# Mutating a minibinder against an Actinosynnema anti-sigma-factor antagonist

The target was an anti-sigma-factor antagonist from Actinosynnema.

Target sequence: MSDSVELSATTSQPDSVLVRVVGELDIATAPTFRDYARDRLPPSGGRMVLDLGGVGLLPASGINALLELRAACEARGARLELLAGCPVLRPLALTGLHRFFTITPLSSEAS

Starting binder: MTEEEWEEYVRRILLEEASEEYLDFKQDVGRLIERYMEENPDPARRKFFERVIEHLKKVQAYIEEVIERRQ

Structure prediction before any mutation:
């Protein structure tokens, strides 16, 4: 019951896909998230935006899913962008993986 | 964000969260990356993941220094 993740996607112009993630991206849920987003990659030249503002936990399995999606977007020729709050920013910053993503922080101090 | 803004953000997070719990997380990510390099022999992916490993080592050294200074 507590191992669920809620996923939704919205397509917008031009060639943008927004995937919203709510929950935890652990070993039980990360593969589901990865496959959901991978099935919805935009066309070449498009953009996939991952709204991770509702993600409360990003362990190594969640990082793995993000790395796989980065690779899938690269192979497609699409851009990957992350909208991230502290529970996502912290592990990415501490691992240095923030350098491999385009990230927009979702903090009250962003402006 | 600019590279300079990211570096300051990382520095601030490390000062606030330098702890042995992060070292455990770093070890988990390290294992993940090693598995990826074994399963994906593509030279470009290998270089990408080698950069991640190198970064984790630098962060570990910084955390250990901060923890030592607190004592």

All structures and binding effects described here were computed, and none was measured.

## R12I, E17Q and F48H

The first mutant combined R12I and E17Q in the binder's first helix with F48H in its third. The model could not place the starting design reliably on the target, so the old residues had no known partners.

Computed binding went down, and the starting design remained the incumbent. The mutant's placement was also uncertain, leaving no contacts to explain the drop.

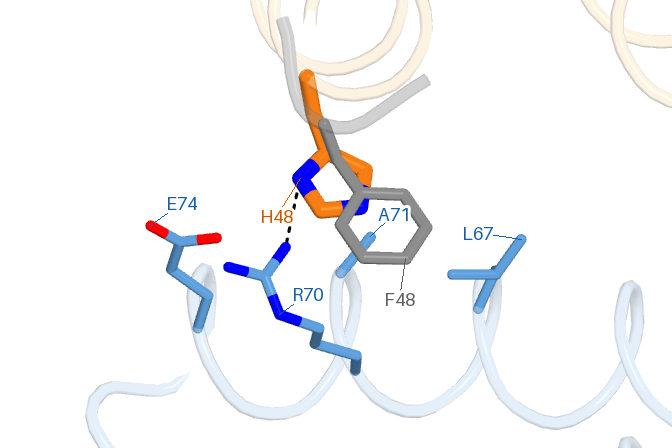
F48H near target L67, R70, A71 and E74, with the old binder laid onto the new pose; the old side chain is gray, the new one orange and the target's residues blue. The close-ups each come from a single predicted structure, whose polar contacts are dashed; a bond that most other predictions lack is treated as absent in the text.

## V10I and R51F

V10I lengthened a branched side chain in the binder's first helix, while R51F traded a positive charge for an aromatic ring in the third. Neither original residue had an established contact.

By the model, this mutant was less likely to bind, and it was dropped. Adding hydrophobic bulk had not produced a definite binding mode.

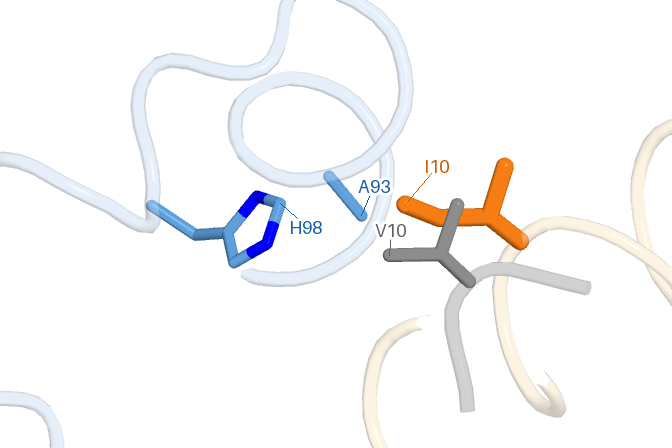
Binder mutation V10I with target A93 and H98.

## M1R, L32S and R51W

Next came M1R at the binder's N-terminus, L32S in its second helix and R51W in its third, all at positions with unknown partners.

The prediction hardly moved, so the incumbent stayed. The model still could not say where the binder sat.

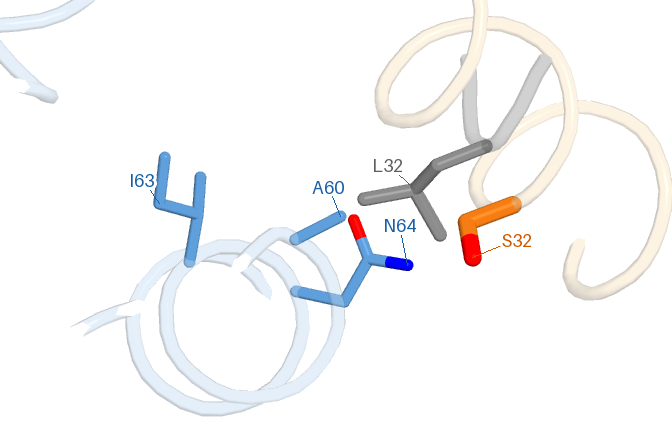
Binder mutation L32S with target A60, I63 and N64.

## I13V, E17L and L32S

Here L32S was paired with two mutations in the binder's first helix: I13V shortened a side chain and E17L removed a negative charge. None of the old residues could be assigned a contact.

The mutant was level with the incumbent by the score and was not kept. It did, however, settle into a pose, with V13 and L17 against the target's L94 and S32 grazing the target's A60 and N64. That suggested L94 could anchor nonpolar side chains, although a clearer pose alone brought no predicted gain.

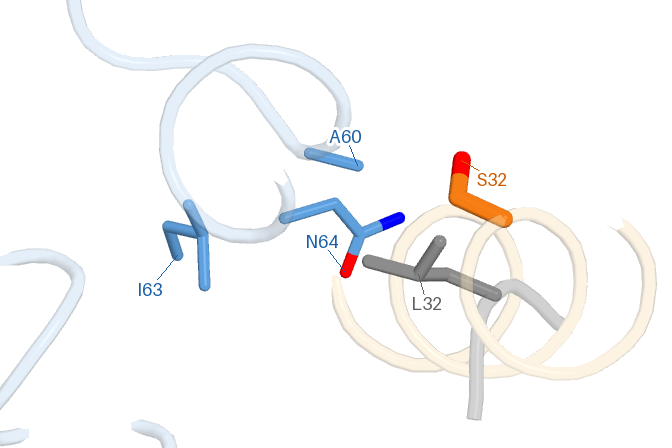
Binder mutation L32S beside target A60, I63 and N64.

## H55S and L56A

H55S and L56A shrank neighbouring residues in the binder's third helix, neither with a known partner.

This mutant was predicted to bind more weakly and was discarded. Removing the leucine may have cost useful hydrophobic surface, but without a trustworthy pose that was only a guess.

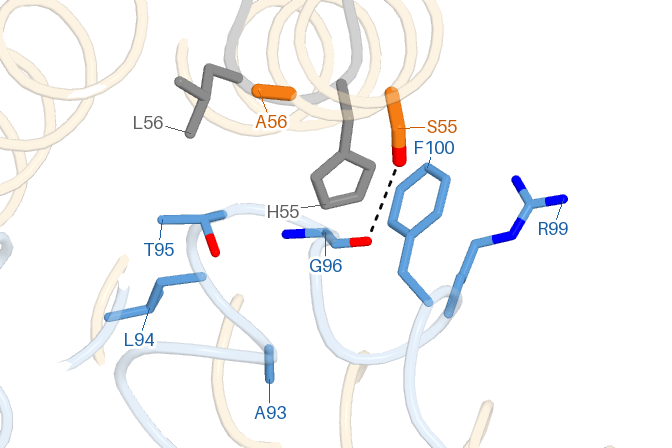
Binder mutations H55S and L56A with target A93, L94, T95, G96, R99 and F100.

## R35K

R35K swapped one positive residue for another in the binder's second helix. What the arginine touched, if anything, was unknown.

Computed binding was essentially unchanged, and the arginine stayed. K35 made no lasting contact with the target, which fit a conservative swap having little effect.

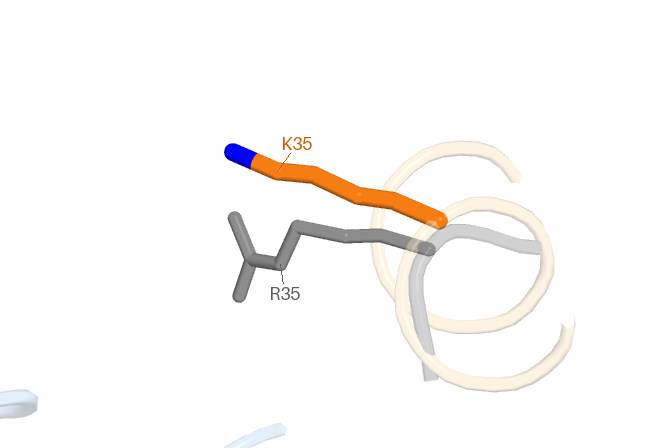
R35K, with the old binder laid onto the new pose and no target residue close enough to draw.

## F48L, H55S and K58E

Along the binder's third helix, F48L and H55S removed rings and K58E reversed a charge. The old residues had no defined contacts.

The model rated this mutant about as likely to bind as the incumbent, which held its place. The docking remained unresolved.

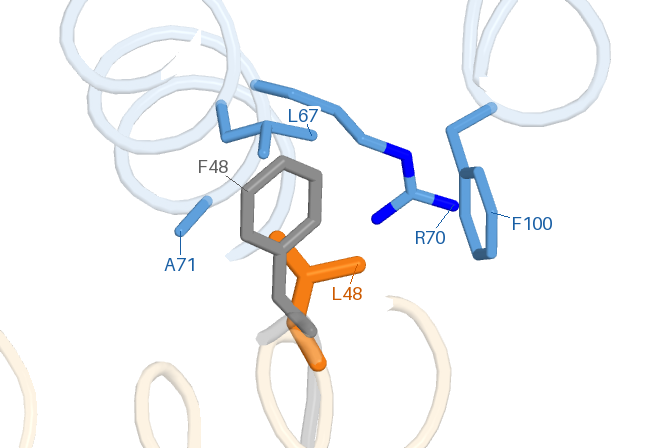
F48L near target L67, R70, A71 and F100, with the old binder laid onto the new pose.

## F48Y

F48Y added a hydroxyl to a phenylalanine in the binder's third helix whose partners were undetermined.

It made no real difference to the score and was set aside. With the pose still uncertain, the tie said little about whether an interface would have room for the hydroxyl.

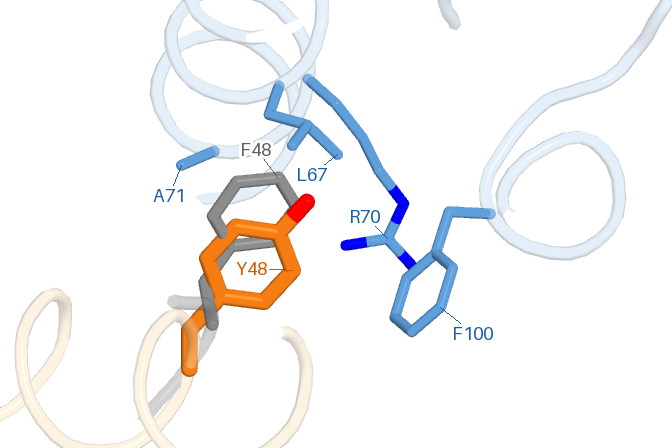
F48Y beside target L67, R70, A71 and F100, with the old binder laid onto the new pose.

## Y9Q, L14E and R35Y

Y9Q and L14E made the binder's first helix more polar, and R35Y put a ring on the second. Again, the original residues had no assignable contacts.

Predicted binding held steady, and nothing was carried forward. No dependable interface appeared.

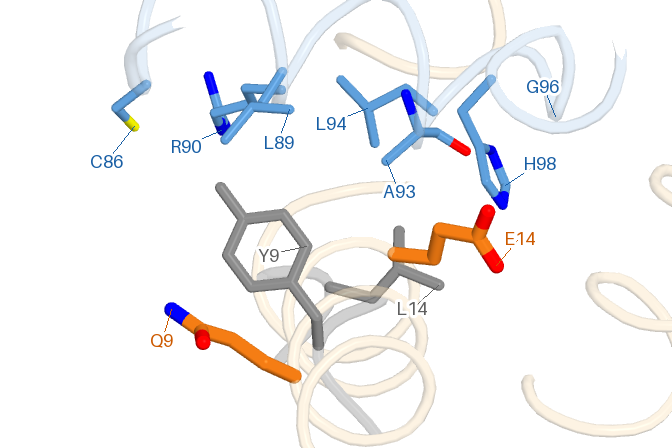
Binder mutations Y9Q and L14E with target C86, L89, R90, A93, L94, G96 and H98.

## E17R and L56F

E17R reversed a charge in the binder's first helix, and L56F enlarged a hydrophobic residue in the third. Neither position had a known partner.

The result was a tie by the score, so the starting design stayed on. The model could not position this mutant with confidence either.

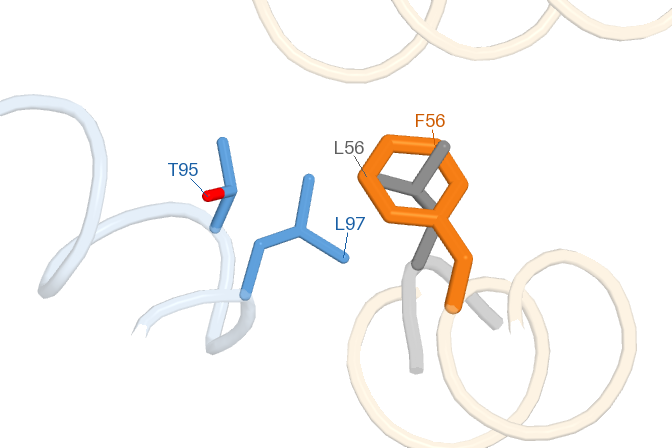
L56F near target T95 and L97, with the old binder laid onto the new pose.

## F25L, A44R and V59A

F25L in the binder's second helix and V59A in its third reduced hydrophobic side chains, while A44R added a long, charged one to the loop between them. The old residues had no reliable contacts.

Computed binding went up, and this mutant became the incumbent, now with a defined pose. L25 nestled among the target's P59, A60, I63, P91 and T95. R44 lay against the target's A75 and hydrogen-bonded to its backbone, and A59 just brushed the target's T95.

A leucine may fit that largely nonpolar pocket better than a rigid ring, and trimming position 59 may have let the helices approach the target more closely. The mutations arrived together, so none could take sole credit.

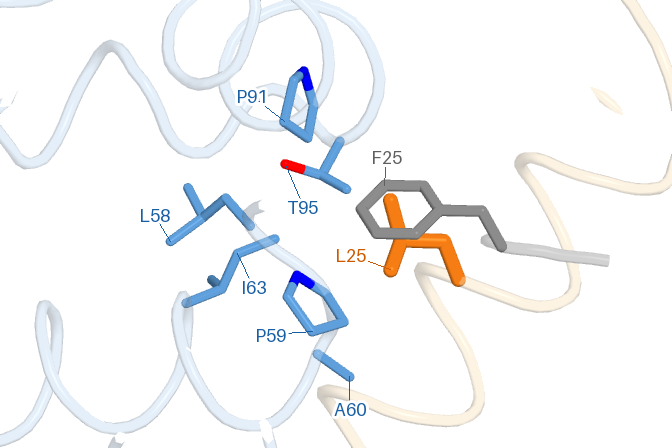
Binder mutation F25L among target L58, P59, A60, I63, P91 and T95.

## V10A and H55S

V10A shortened a first-helix residue that touched the target's A93. H55S replaced a third-helix histidine that rested on the target's G96 and F100 and hydrogen-bonded to the G96 backbone.

Predicted binding stayed about the same, and the incumbent was retained. A10 still reached A93, while S55 kept F100 but lost G96. The histidine's hydrogen bond seemed dispensable, unless the two mutations offset each other.

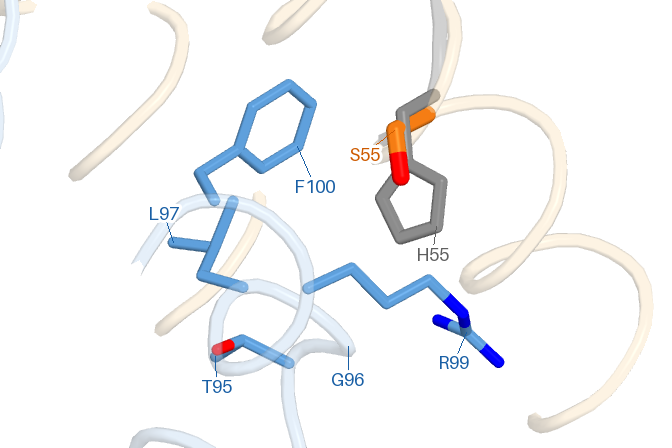
Binder mutation H55S with target T95, G96, L97, R99 and F100.

## K26T and H55S

H55S was tried again, this time with K26T in the binder's second helix. K26 had leaned on the target's T95, and H55 on its G96 and F100.

The mutant was predicted to bind far more tightly, and both mutations were kept. T26 only skimmed the target's L94 and T95, and S55 touched F100. Elsewhere, the binder's R51 no longer sat close to the like-charged R70 of the target.

The gain may have come from relieving strain: a charged lysine left a fairly nonpolar patch, and a repulsion eased. Since H55S had done little alongside V10A, K26T or the pairing looked important, but K26T was never tested alone.

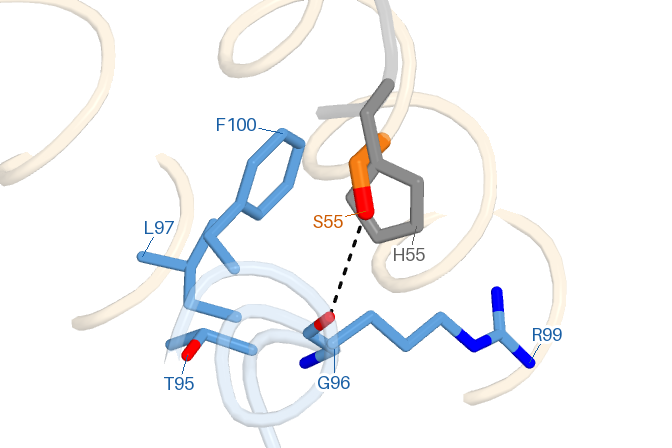
Binder mutation H55S beside target T95, G96, L97, R99 and F100.

## V10W

V10W put the largest aromatic side chain in the binder's first helix, where valine had touched the target's A93.

By the model, the mutant was less likely to bind, so valine stayed. W10 kept the A93 contact, hydrogen-bonded to its backbone and also reached the target's H98. These added contacts did not explain the loss. Perhaps the site was too shallow for tryptophan, consistent with the smaller alanine having been tolerated.

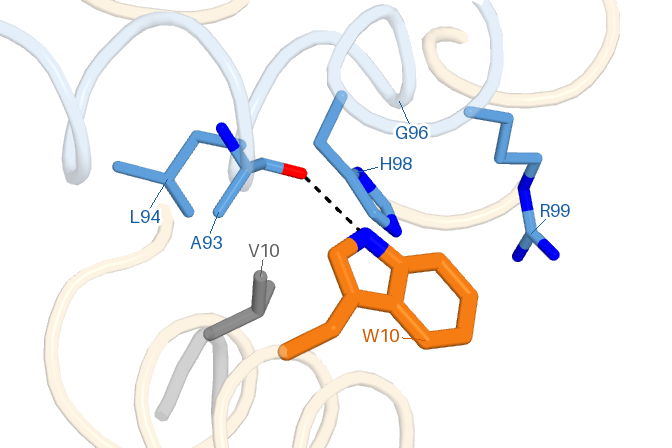
Binder mutation V10W with target A93, L94, G96, H98 and R99.

## E17F and R51M

E17F replaced a first-helix glutamate that formed a salt bridge with the target's R90. R51M replaced a third-helix arginine that lay against the target's F100.

This mutant was superior by the score and took over as incumbent. F17 rested on R90, M51 kept the F100 contact, and the binder's Y22 gained the target's P91. The binder also lost the salt bridge from its E3 to the target's R99, and the contact from its W6 to the target's A93.

An aromatic ring can lie favorably against arginine, and methionine suits a phenylalanine neighbour without bringing charge near the target's R70. Either or both could have outweighed the lost salt bridges, which are often weak when exposed to water.

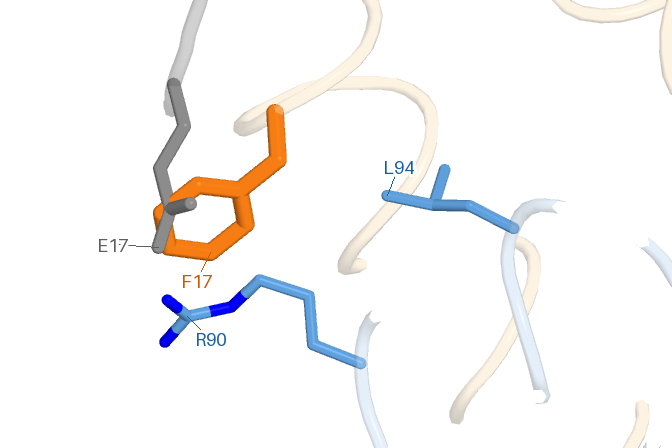
E17F near target R90 and L94, with the old binder laid onto the new pose.

## L14I

L14I moved the branch point of a side chain in the binder's first helix. The leucine had touched the target's L94.

Computed binding rose, and I14 was carried forward. It contacted the target's A93 as well as L94. The surrounding contacts rearranged: the binder's W6 moved from the target's H98 to P105, while the binder's M1 left P105 and its Y9 left A93. With size and hydrophobicity nearly constant, a better shape match was the likely cause.

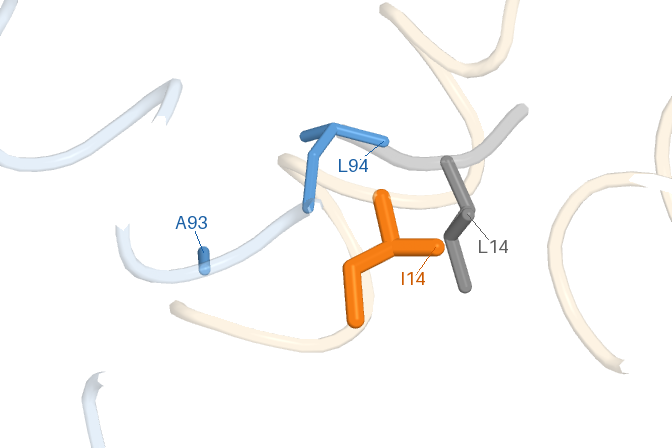
Binder mutation L14I with target A93 and L94.

## F17E and L32Q

F17E restored glutamate where the binder's ring had rested on the target's R90. L32Q made polar a second-helix residue that touched the target's A60 and N64.

Predicted binding fell sharply, and the mutant was rejected. E17 touched R90 and regained its salt bridge, and Q32 kept both neighbours while hydrogen-bonding to N64. Binder residues M1, W6 and I13 picked up contacts, but the binder's I63 lost the target's L94.

The new polar bonds probably did not repay the loss of hydrophobic burial. That agreed with the earlier E17F and R51M result, though the blame could not be divided between positions 17 and 32.

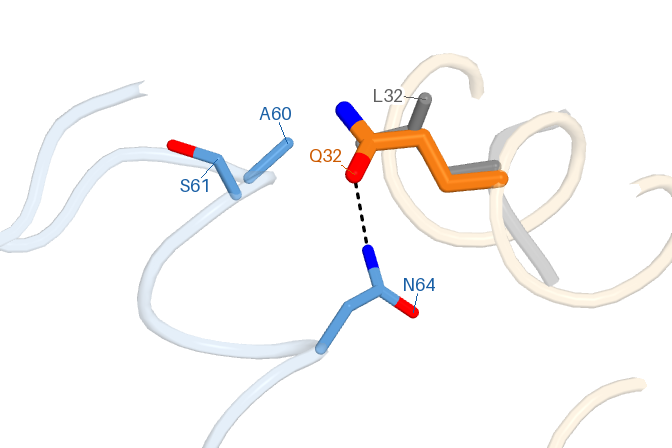
Binder mutation L32Q with target A60, S61 and N64.

## F48Y, F49D and V52F

F48Y, F49D and V52F all fell in the binder's third helix. F48 had contacted the target's R70, A71 and F100, F49 its A71, and V52 its L67 and F100.

The mutant was far inferior by the score, and the incumbent stood. The binder shifted, leaving Y48 and D49 without stable target contacts and F52 against the target's L97 and F100. Binder residues L32, Y36 and R45 lost the target's N64, E68 and A71, respectively.

A charge at position 49 and extra bulk at 52 plausibly pried the binder off that target helix. F48Y had been neutral alone, but only in a design with no settled pose, so it could not be cleared.

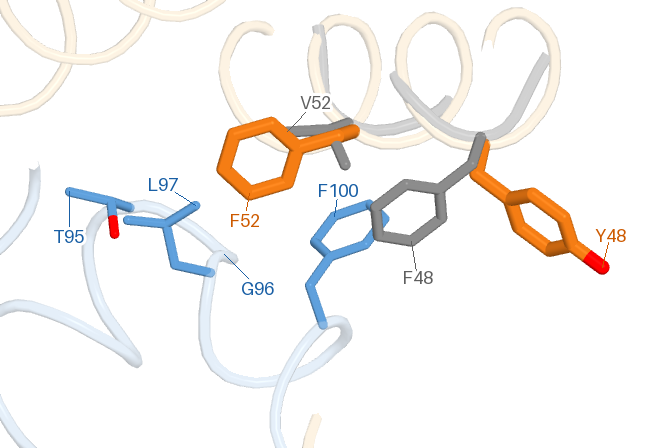
V52F and F48Y with target T95, G96, L97 and F100, the old binder laid onto the new pose.

## L32T and Y36R

In the binder's second helix, L32T shortened the residue touching the target's A60 and N64, and Y36R replaced the ring lying on the target's E68.

Computed binding went down, and neither mutation was kept. T32 retained only N64. R36 touched E68 and formed a salt bridge with it, but also approached the target's positively charged R34. Binder residues M1, I13 and T26 gained contacts, while the binder's R45 lost the target's A71. Repulsion and the uncovering of A60 may together have outweighed the salt bridge.

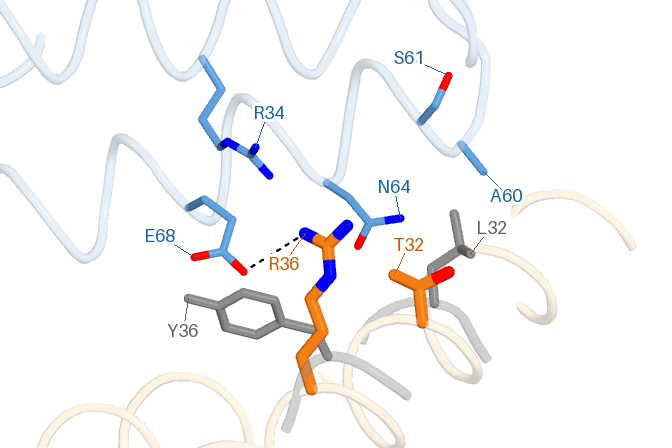
Binder mutations Y36R and L32T with target R34, A60, S61, N64 and E68.

## What the predictions favor

The best design was the L14I mutant, which also carried E17F, F25L, K26T, A44R, R51M, H55S and V59A. It was predicted to bind far more tightly than the starting design, through a confidently modelled interface.

Final binder: MTEEEWEEYVRRIILEFASEEYLDLTQDVGRLIERYMEENPDPRRRKFFEMVIESLKKAQAYIEEVIERRQ

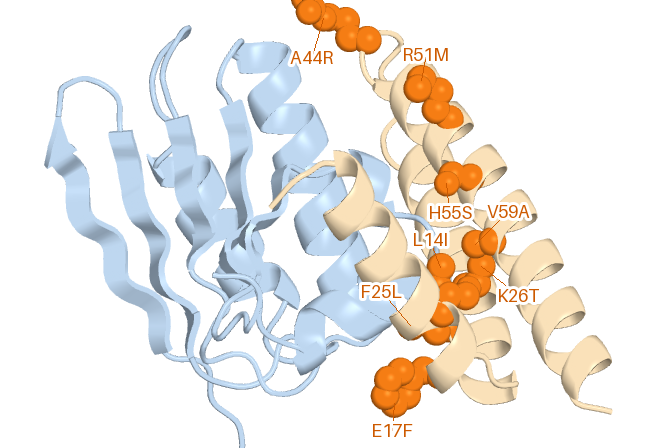
The final complex, with the target pale blue, the binder pale orange and the side chains that differ from the start as orange spheres.

The predictions favored a mostly hydrophobic face spread over all three binder helices. At its centre, L25 sat among the target's P59, A60, I63, P91 and T95. Binder V29, L32 and I33 continued the aliphatic strip along the target helix from A60 to L67, and Y36 covered its E68.

The binder's first helix did best with branched, medium-sized residues at 10, 13 and 14, facing the target's H98, R90, A93 and L94. Aromatics flanked them: W6 and Y9 by the target's L89, with W6 reaching I103 and P105, and F17 and Y22 against its R90.

In the third helix, F48, F49, M51 and V52 covered the target's L67, R70, A71 and F100, while L56 met its T95 and L97, and binder I63 met L94. The favored design had small residues at 26, 55 and 59, with S55 hydrogen-bonding to the target's G96 backbone and R99.

Since most mutations were tested in groups, the warnings are tentative. The predictions argued against great bulk at binder positions 10 and 52, charge at 49, polar replacements at 32, and positive residues near the target's R34 or R70. Above all, they favored keeping well-fitted nonpolar contacts over trading them for salt bridges or hydrogen bonds.